# Antibody Fv variants against mosGCTL-7

This site on mosGCTL-7, a C-type lectin from Aedes aegypti, posed a problem of mixed chemistry. It offered a cluster of acids, several basic side chains and a loop bearing a tyrosine and a valine, so one antibody surface had to accommodate both signs of charge as well as nonpolar groups.

Target: KKFFIPNLKANWHKAHEFCISLDMNMVSVESPKDHDELVQFVRKTDKFSNATRFWLGASDLAEEGVYTWVSSSRLMTFTNWAENEPSSTEAENCVEMIHNTYVNRIWTWNDIDCRGFKAYIVCEERQSIAQFR

Starting Fv: VH: QVQLQQSGPRLVRPSQTLSLTCAISGDSIDRDESYWSWIRQSPSRGLEWLGRTDGYSPGGNDYAVSVKSRITVNPDTSRNQFTLQLNSVTPEDTALYYCALEQFLVKTSGTVLAYWGQGTLVTVSS VL: QSALTQPASVSGSPGQSITISCTGTSSDVGYSNAVSWYQQHPDKAPKVLLYEVSKRPSGVSSRFSGSKSGNTASLTISGLQAEDQADYHCSSQSSNGQQVFGGGTKLTVL

A model of the two together, with the target as the first chain:
């Protein structure tokens, strides 16, 4: 699976728009394998540091407490929430992944305000559908 | 693991400029989600936050009102370090000076001073 | 003077619990949960003990806990040990984005 991280940060909505504009999707993490592949990719980029945060393509904007992946509309079943997350507030609907050794968050997920916070954008390639028919 | 190593002269004459350097290893000064700060400690004032840089000069700096007219914090990305310059010092500037990593918090706007340098006692006297 | 008020000293015997208060204003301690505590042993730099009111960095004992009500934050040390003898400093982010400190508390373990 191919990933792309541009050299800019944005809020969750702008991150979604950015990936769509490139004919890509915001990243989905639906299994431990997806998690490991994404982590390995991020570790090799210049965006990786002792305190890195980046958006995942999930939110509970449609229904509080019910997280779905924006690209597929599938219900979130695999999770890797940090301790005491998600906070379950109506103000924090978008999902990010955090690697921050200073505050003890190691590749774990956080729900946070979709508009007010900026994080790195992570796009993943879309599946080809043209040849199956 | 992050380490902050301080250097600079320990005796400064009144009216001169106090200058200290903080070298960073295990992290990059221009990293996102961080500030790099100077704090001092004296028996009469306790711990006193002086100012910070975001790793780029200028525009990324913020200084305490008490020293704002005399202080400059300069990042140096090529050497992965930052400096404190405090002009026109008096004996009241005698203190133990620390540099620190001011790490952004996750759930609230704000920071924590996550790692501190070893400290440099600077005496201001003639 | 310090922006936040702490008692100058507290004492306790091994095994007891003690609490150190840190009182500010609605413009700092009461403004947000950006409240931290630092432990400082003699001749050492301060070391973060708690951040975001009550969160512990890796390696900090669960004997240390924190809370906040209104403009007052509290650090509680349970099961007091000799090694806990140190200076304790609170800090808060002010509404102007800067850090402010309390005057510090010397803890003596009897």
């Amino acid at each position: 699976k191919k990933f792309f991280i541009p050299n800019l940060k944005a809020n969750w909505h702008k991150a979604h728009e950015f990936c769509i504009s490139l004919d890509m999707n915001m990243v989905s993490v639906e299994s431990p394998k997806d998690h490991d592949e994404l982590v390995q990719f991020v570790r090799k980029t210049d965006k990786f540091s002792n305190a890195t945060r980046f958006w995942l393509g999930a939110s509970d904007l449609a229904e509080e407490g019910v997280y779905t992946w924006v690209s597929s509309s599938r219900l979130m079943t695999f999770t890797n929430w940090a301790e005491n997350e998600p906070s379950s507030t109506e103000a924090e609907n978008c999902v990010e992944m955090i690697h921050n050794t200073y505050v003890n968050r190691i590749w774990t997920w956080n729900d946070i305000d979709c508009r007010g916070f900026k994080a790195y954008i992570v796009c993943e390639e879309r599946q080809s559908i043209a040849q199956f028919r | 693991q992050v380490q902050l190593q301080q250097s600079g002269p320990r005796l400064v004459r009144p009216s001169q400029t106090l200058s200290l350097t903080c070298a960073i290893s295990g992290d990059s000064i221009d990293r996102d989600e961080s500030y790099w700060s100077w704090i001092r400690q004296s028996p009469s004032r306790g711990l006193e936050w002086l100012g910070r840089t975001d790793g780029y000069s200028p525009g990324g700096n913020d200084y305490a009102v008490s020293v704002k007219s005399r202080i400059t914090v300069n990042p140096d990305t090529s050497r992965n370090q930052f400096t404190l310059q405090l002009n026109s010092v008096t004996p009241e500037d005698t203190a133990l000076y620390y540099c620190a990593l001011e790490q952004f918090l996750v759930k609230t706007s704000g920071t924590v001073l996550a790692y501190w340098g070893q400290g440099t006692l600077v005496t201001v006297s003639s | 003077q310090s922006a936040l008020t702490q008692p100058a000293s507290v004492s306790g015997s091994p095994g007891q619990s003690i609490t150190i208060s840190c009182t500010g204003t609605s413009s700092d301690v009461g403004y947000s949960n950006a409240v931290s505590w630092y432990q400082q042993h003699p001749d050492k730099a301060p070391k973060v003990l708690l951040y975001e009111v009550s969160k512990r960095p890796s390696g900090v004992s669960s004997r240390f806990s924190g809370s906040k009500s209104g403009n007052t934050a509290s650090l509680t040390i349970s099961g007091l040990q000799a090694e806990d003898q140190a200076d304790y400093h609170c800090s808060s982010q002010s509404s102007n984005g800067q850090q402010v400190f309390g005057g510090g508390t010397k803890l003596t373990v009897l």

All structures and binding changes came from computer predictions, not from laboratory measurements. At each step, a script made one or two swaps in the incumbent, the best design so far. Binder residues are marked VH or VL, and unmarked residues belong to the target. Numbering is sequential along each chain.

1. VH F104K/V112F replaced a phenylalanine that grazed N100 and V103 and a valine with no lasting target contact, both in CDR-H3. The pair was predicted to improve binding greatly, and the variant became the incumbent. VH F112 rested against V103, while VH K104 found no steady partner. The new nonpolar contact may have contributed, but neither swap was tested alone.

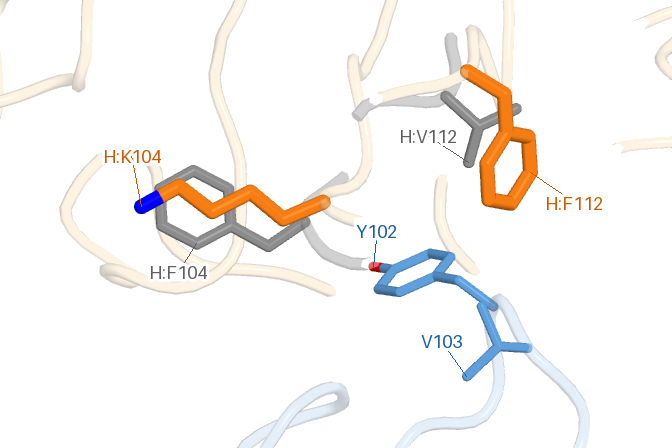
VH F104K/V112F beside Y102 and V103, with old side chains gray, new ones orange and target residues blue. Dashes in these pictures mark polar contacts in a single prediction; the text follows the consensus of the predictions, so the two can differ.

2. VH L105G removed a CDR-H3 side chain that only brushed R53. This swap was predicted to stabilize the complex and was carried forward. The glycine backbone hydrogen-bonded to R53, and neighboring VH V106 gained contact with V103 and a backbone hydrogen bond to N110. Losing the side chain probably let the loop settle closer to the target's strands.

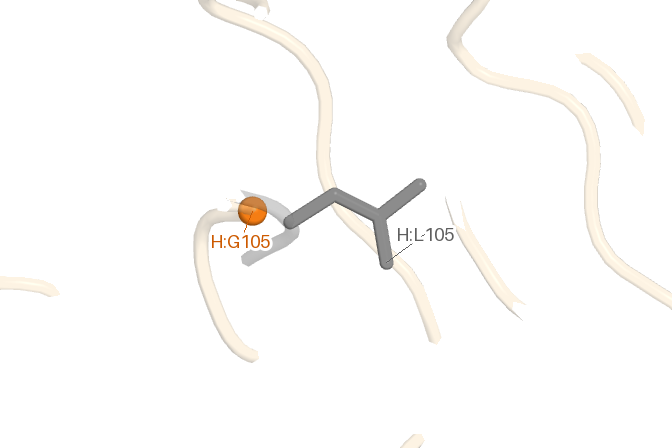
The VH L105G swap in close-up.

3. VH V106Y enlarged a residue that lay against I98, V103 and R105 and hydrogen-bonded through its backbone to R53 and N110. Binding was predicted to be severely impaired, so the incumbent stayed. Tyrosine kept the packing partners and added a hydrogen bond to N100, but lost the backbone bond to N110. The ring may have pushed the loop out of position.

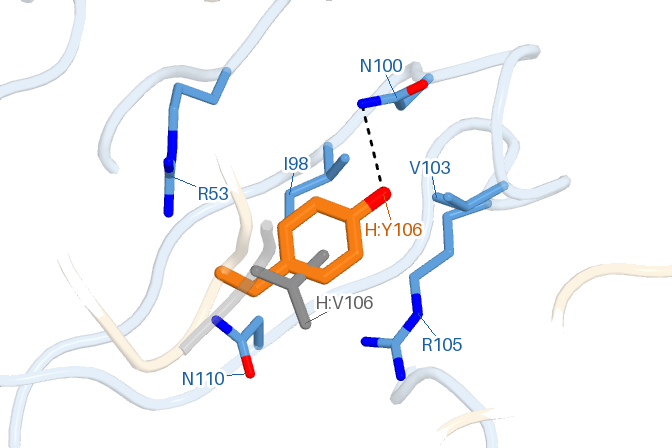
VH V106Y among R53, I98, N100, V103, R105 and N110.

4. VH D27N/G105N changed a CDR-H1 aspartate hydrogen-bonded to N50 and Y102, along with the glycine bonded to R53. The pair was predicted to destabilize the complex greatly and was dropped. The variant could not be placed reliably on the target, leaving its contacts unknown. Crowding at VH 105 would fit step 2, although the lost charge could also have mattered.

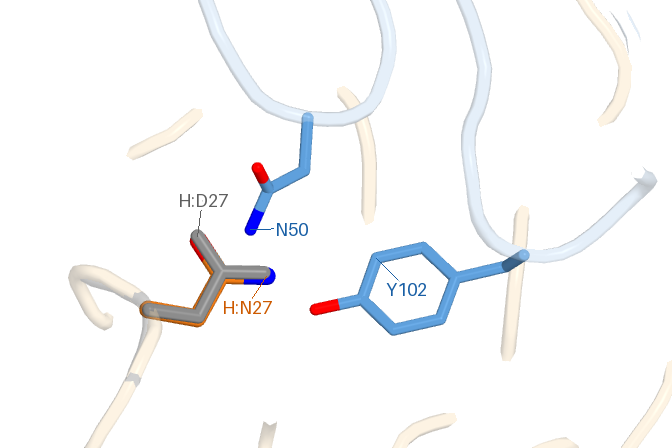
VH D27N near N50 and Y102, with the variant superimposed on the earlier design's pose.

5. VH K107H replaced a CDR-H3 lysine that formed salt bridges with E85, E92 and D111 and hydrogen bonds with S87 and N110. It was predicted to be harmless but brought no gain, and lysine was retained. Histidine hydrogen-bonded to E85, E92 and N110, which perhaps compensated for the missing salt bridges.

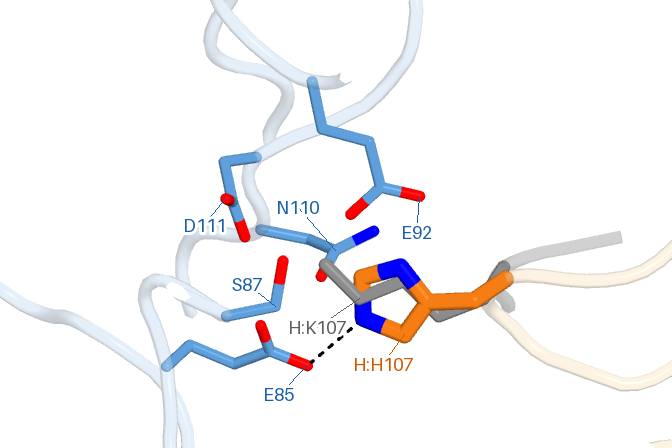
VH K107H with E85, S87, E92, N110 and D111.

6. VH E33S/G105E altered a CDR-H1 glutamate paired with K9 and R53, plus the glycine whose backbone bonded to R53. Together they were predicted to impair binding, and neither was kept. Both new residues made only glancing contacts, and VH V106 lost its backbone bond to N110. Either the missing salt bridges or the added bulk at VH 105 could have been responsible.

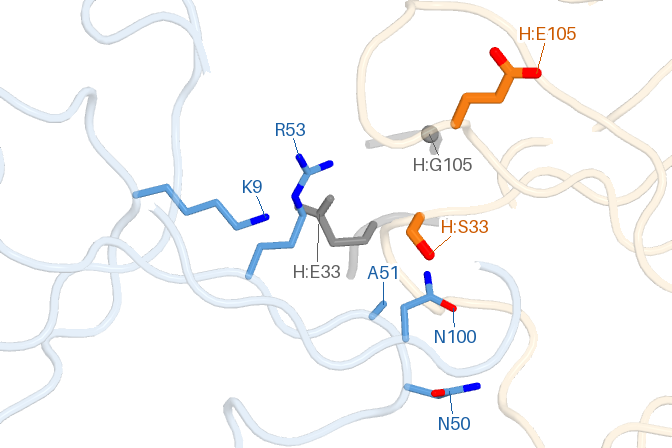
VH E33S/G105E with K9, N50, A51, R53 and N100.

7. VH F112L exchanged the ring resting on V103 for a branched side chain. Predicted binding was essentially unchanged, and the incumbent stood. Leucine also met V103, suggesting that this contact did not require an aromatic group.

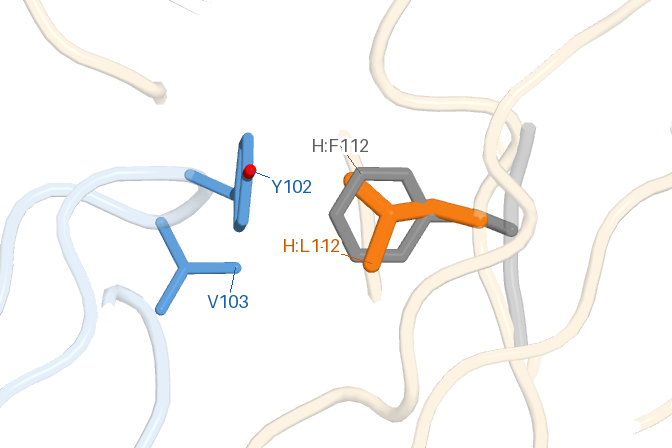
VH F112L next to Y102 and V103.

8. VH R31I replaced a CDR-H1 arginine lying against S49 and Y102. The swap was predicted to be very harmful and was discarded. Isoleucine made no persistent contact, and Y102 lost its contacts with VH V2, VH D27 and VH L101 while gaining others with VH F112 and VH A114. A branched, nonpolar residue here may have disturbed the fit around that tyrosine.

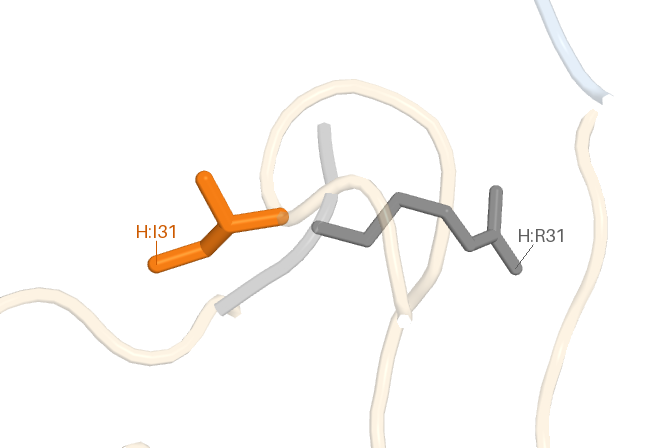
VH R31I, with the old binder superimposed on the new pose.

9. VH L101R put a charge in place of a CDR-H3 leucine that pressed against Y102. A large destabilization of the complex was predicted, so leucine stayed. No trustworthy arrangement of the complex emerged. Arginine was plausibly too long and too polar for the space beside the ring.

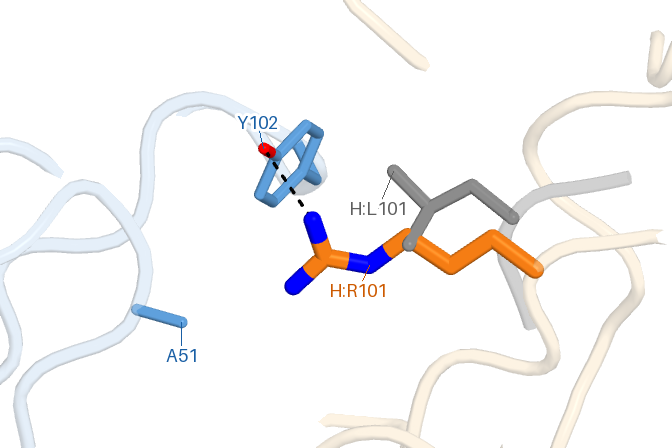
VH L101R with A51 and Y102.

10. VH D32W replaced a CDR-H1 aspartate that formed a salt bridge with K9. It was predicted to impair binding sharply and was set aside. Tryptophan lay against K9 and K118, while VH V106 lost contact with I98. The bulky ring may have shifted the binder enough to loosen packing elsewhere.

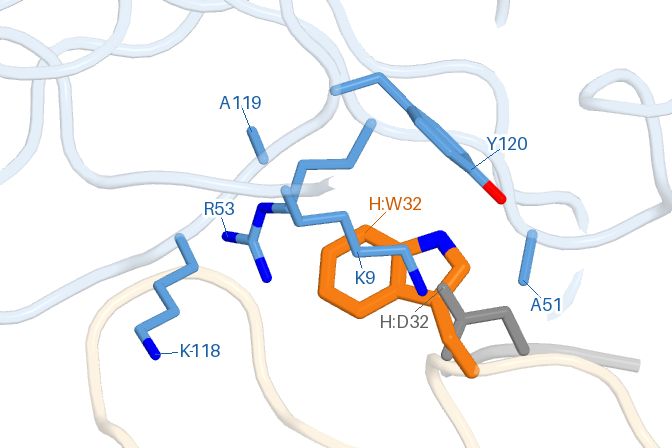
VH D32W among K9, A51, R53, K118, A119 and Y120.

11. VL S58Q lengthened a CDR-L2 residue that touched N104. This was predicted to be neither helpful nor harmful, and serine remained. Glutamine made the same contact, so its extra reach apparently added little.

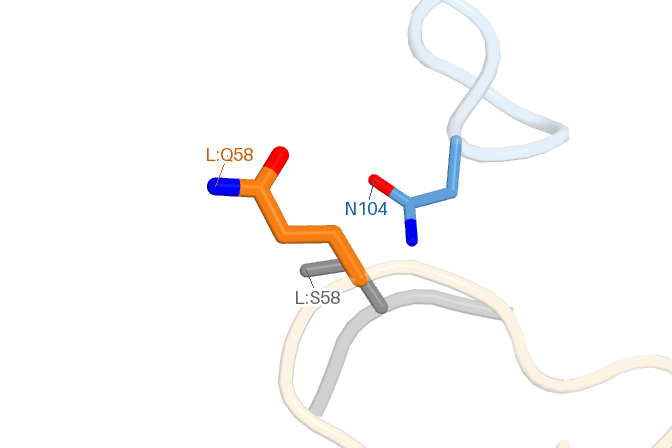
VL S58Q beside N104.

12. VH V106E/K107E placed acids where valine had met I98, V103 and R105 and lysine had paired with E85, E92 and D111. The pair was predicted to be severely harmful and was rejected. Its placement was too uncertain to assign contacts. Repulsion from the acidic cluster and burial of a charge at the valine's site were both plausible causes.

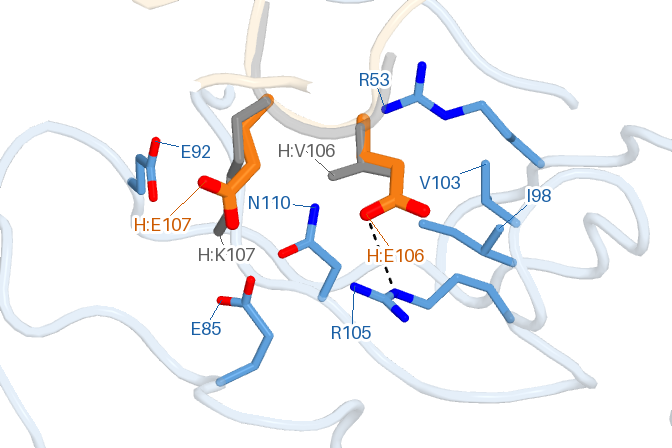
VH V106E/K107E with R53, E85, E92, I98, V103, R105 and N110.

13. VH D32L/VL S58P changed the aspartate paired with K9 and the serine touching N104. The predicted stability of the complex stayed about level, leaving the incumbent in place. Leucine lay against N50, A51 and Y102, proline still touched N104, and VH E33 lost its salt bridge to R53. New packing may have offset the lost charge pairs, which suggests that lost charge alone did not explain step 10.

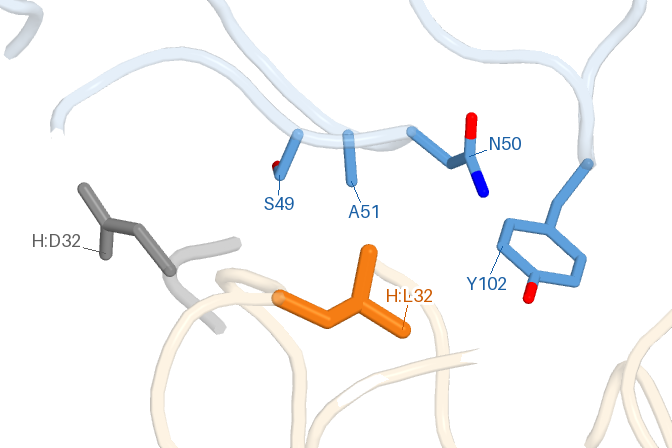
VH D32L near S49, N50, A51 and Y102, with the old binder superimposed on the new pose.

14. VH R31N put a short amide in place of the arginine against S49 and Y102. It was predicted to be harmless, with no advantage, and was not adopted. Asparagine only skimmed A51 and Y102. Arginine's own contacts therefore seemed dispensable, and the harm in step 8 more likely reflected isoleucine's shape or nonpolar character.

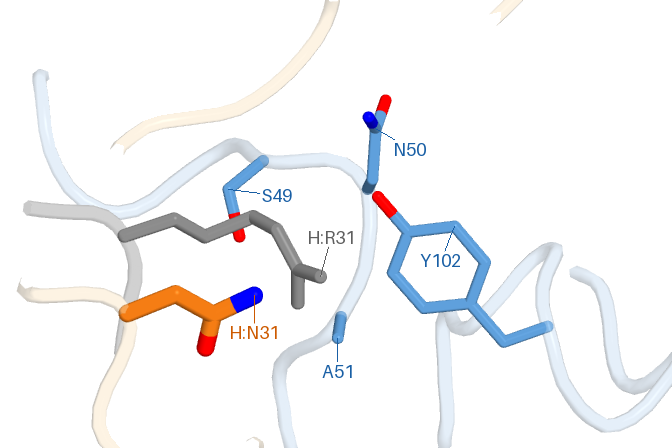
VH R31N with S49, N50, A51 and Y102.

15. VL R56Y replaced a CDR-L2 arginine that had no steady target contact in the incumbent. The swap was predicted to improve binding and was kept. Tyrosine made a backbone hydrogen bond to N104, while VL S58 lost its contact there. Arginine had shown the same bond in step 1, so the contacts did not fully explain the gain.

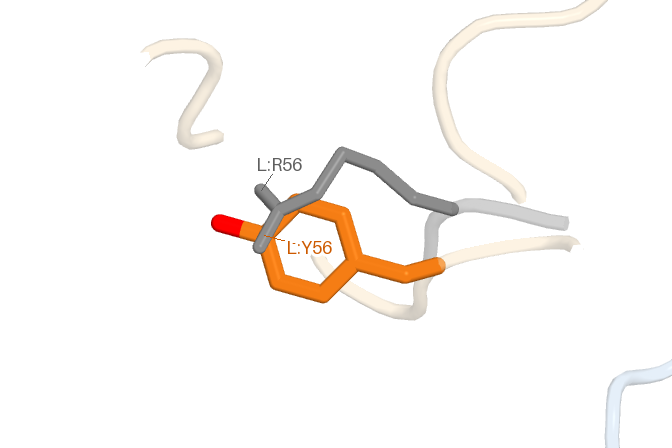
The VL R56Y swap in close-up.

The best design overall came from step 15 and carried VH F104K/L105G/V112F with VL R56Y. Its interface was modelled with confidence, and it was predicted to bind far better than the start.

Final Fv: VH: QVQLQQSGPRLVRPSQTLSLTCAISGDSIDRDESYWSWIRQSPSRGLEWLGRTDGYSPGGNDYAVSVKSRITVNPDTSRNQFTLQLNSVTPEDTALYYCALEQKGVKTSGTFLAYWGQGTLVTVSS VL: QSALTQPASVSGSPGQSITISCTGTSSDVGYSNAVSWYQQHPDKAPKVLLYEVSKYPSGVSSRFSGSKSGNTASLTISGLQAEDQADYHCSSQSSNGQQVFGGGTKLTVL

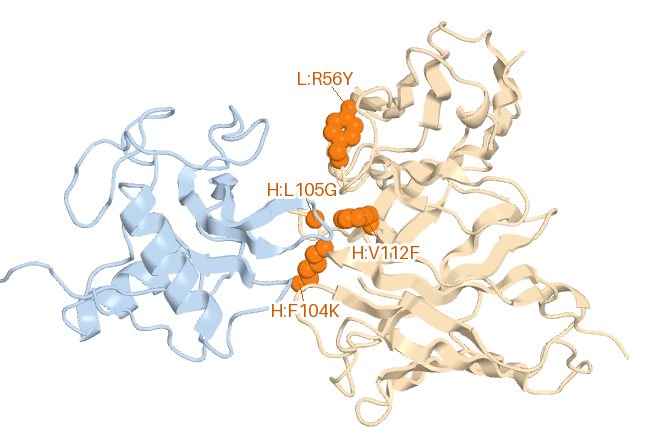
The whole final complex, with the target pale blue, the binder pale orange and side chains that differ from the start as orange spheres.

Against this target, the predictions favored an interface carried mainly by CDR-H3: glycine at VH 105 with its backbone bonded to R53, a compact valine at VH 106 against I98, V103 and R105, and lysine or histidine at VH 107 facing the acidic cluster. Around Y102 and V103, they favored leucine at VH 101 and phenylalanine or leucine at VH 112. CDR-H1 fared best with a polar residue at VH 31 and with its acids at VH 27 and VH 33 retained, although those acids were changed only in double swaps. Near N104, tyrosine was preferred to arginine at VL 56, while VL 58 was permissive. The predictions argued against large rings at VH 32 or VH 106, isoleucine at VH 31, arginine at VH 101, added bulk at VH 105 and paired acids at VH 106 and VH 107.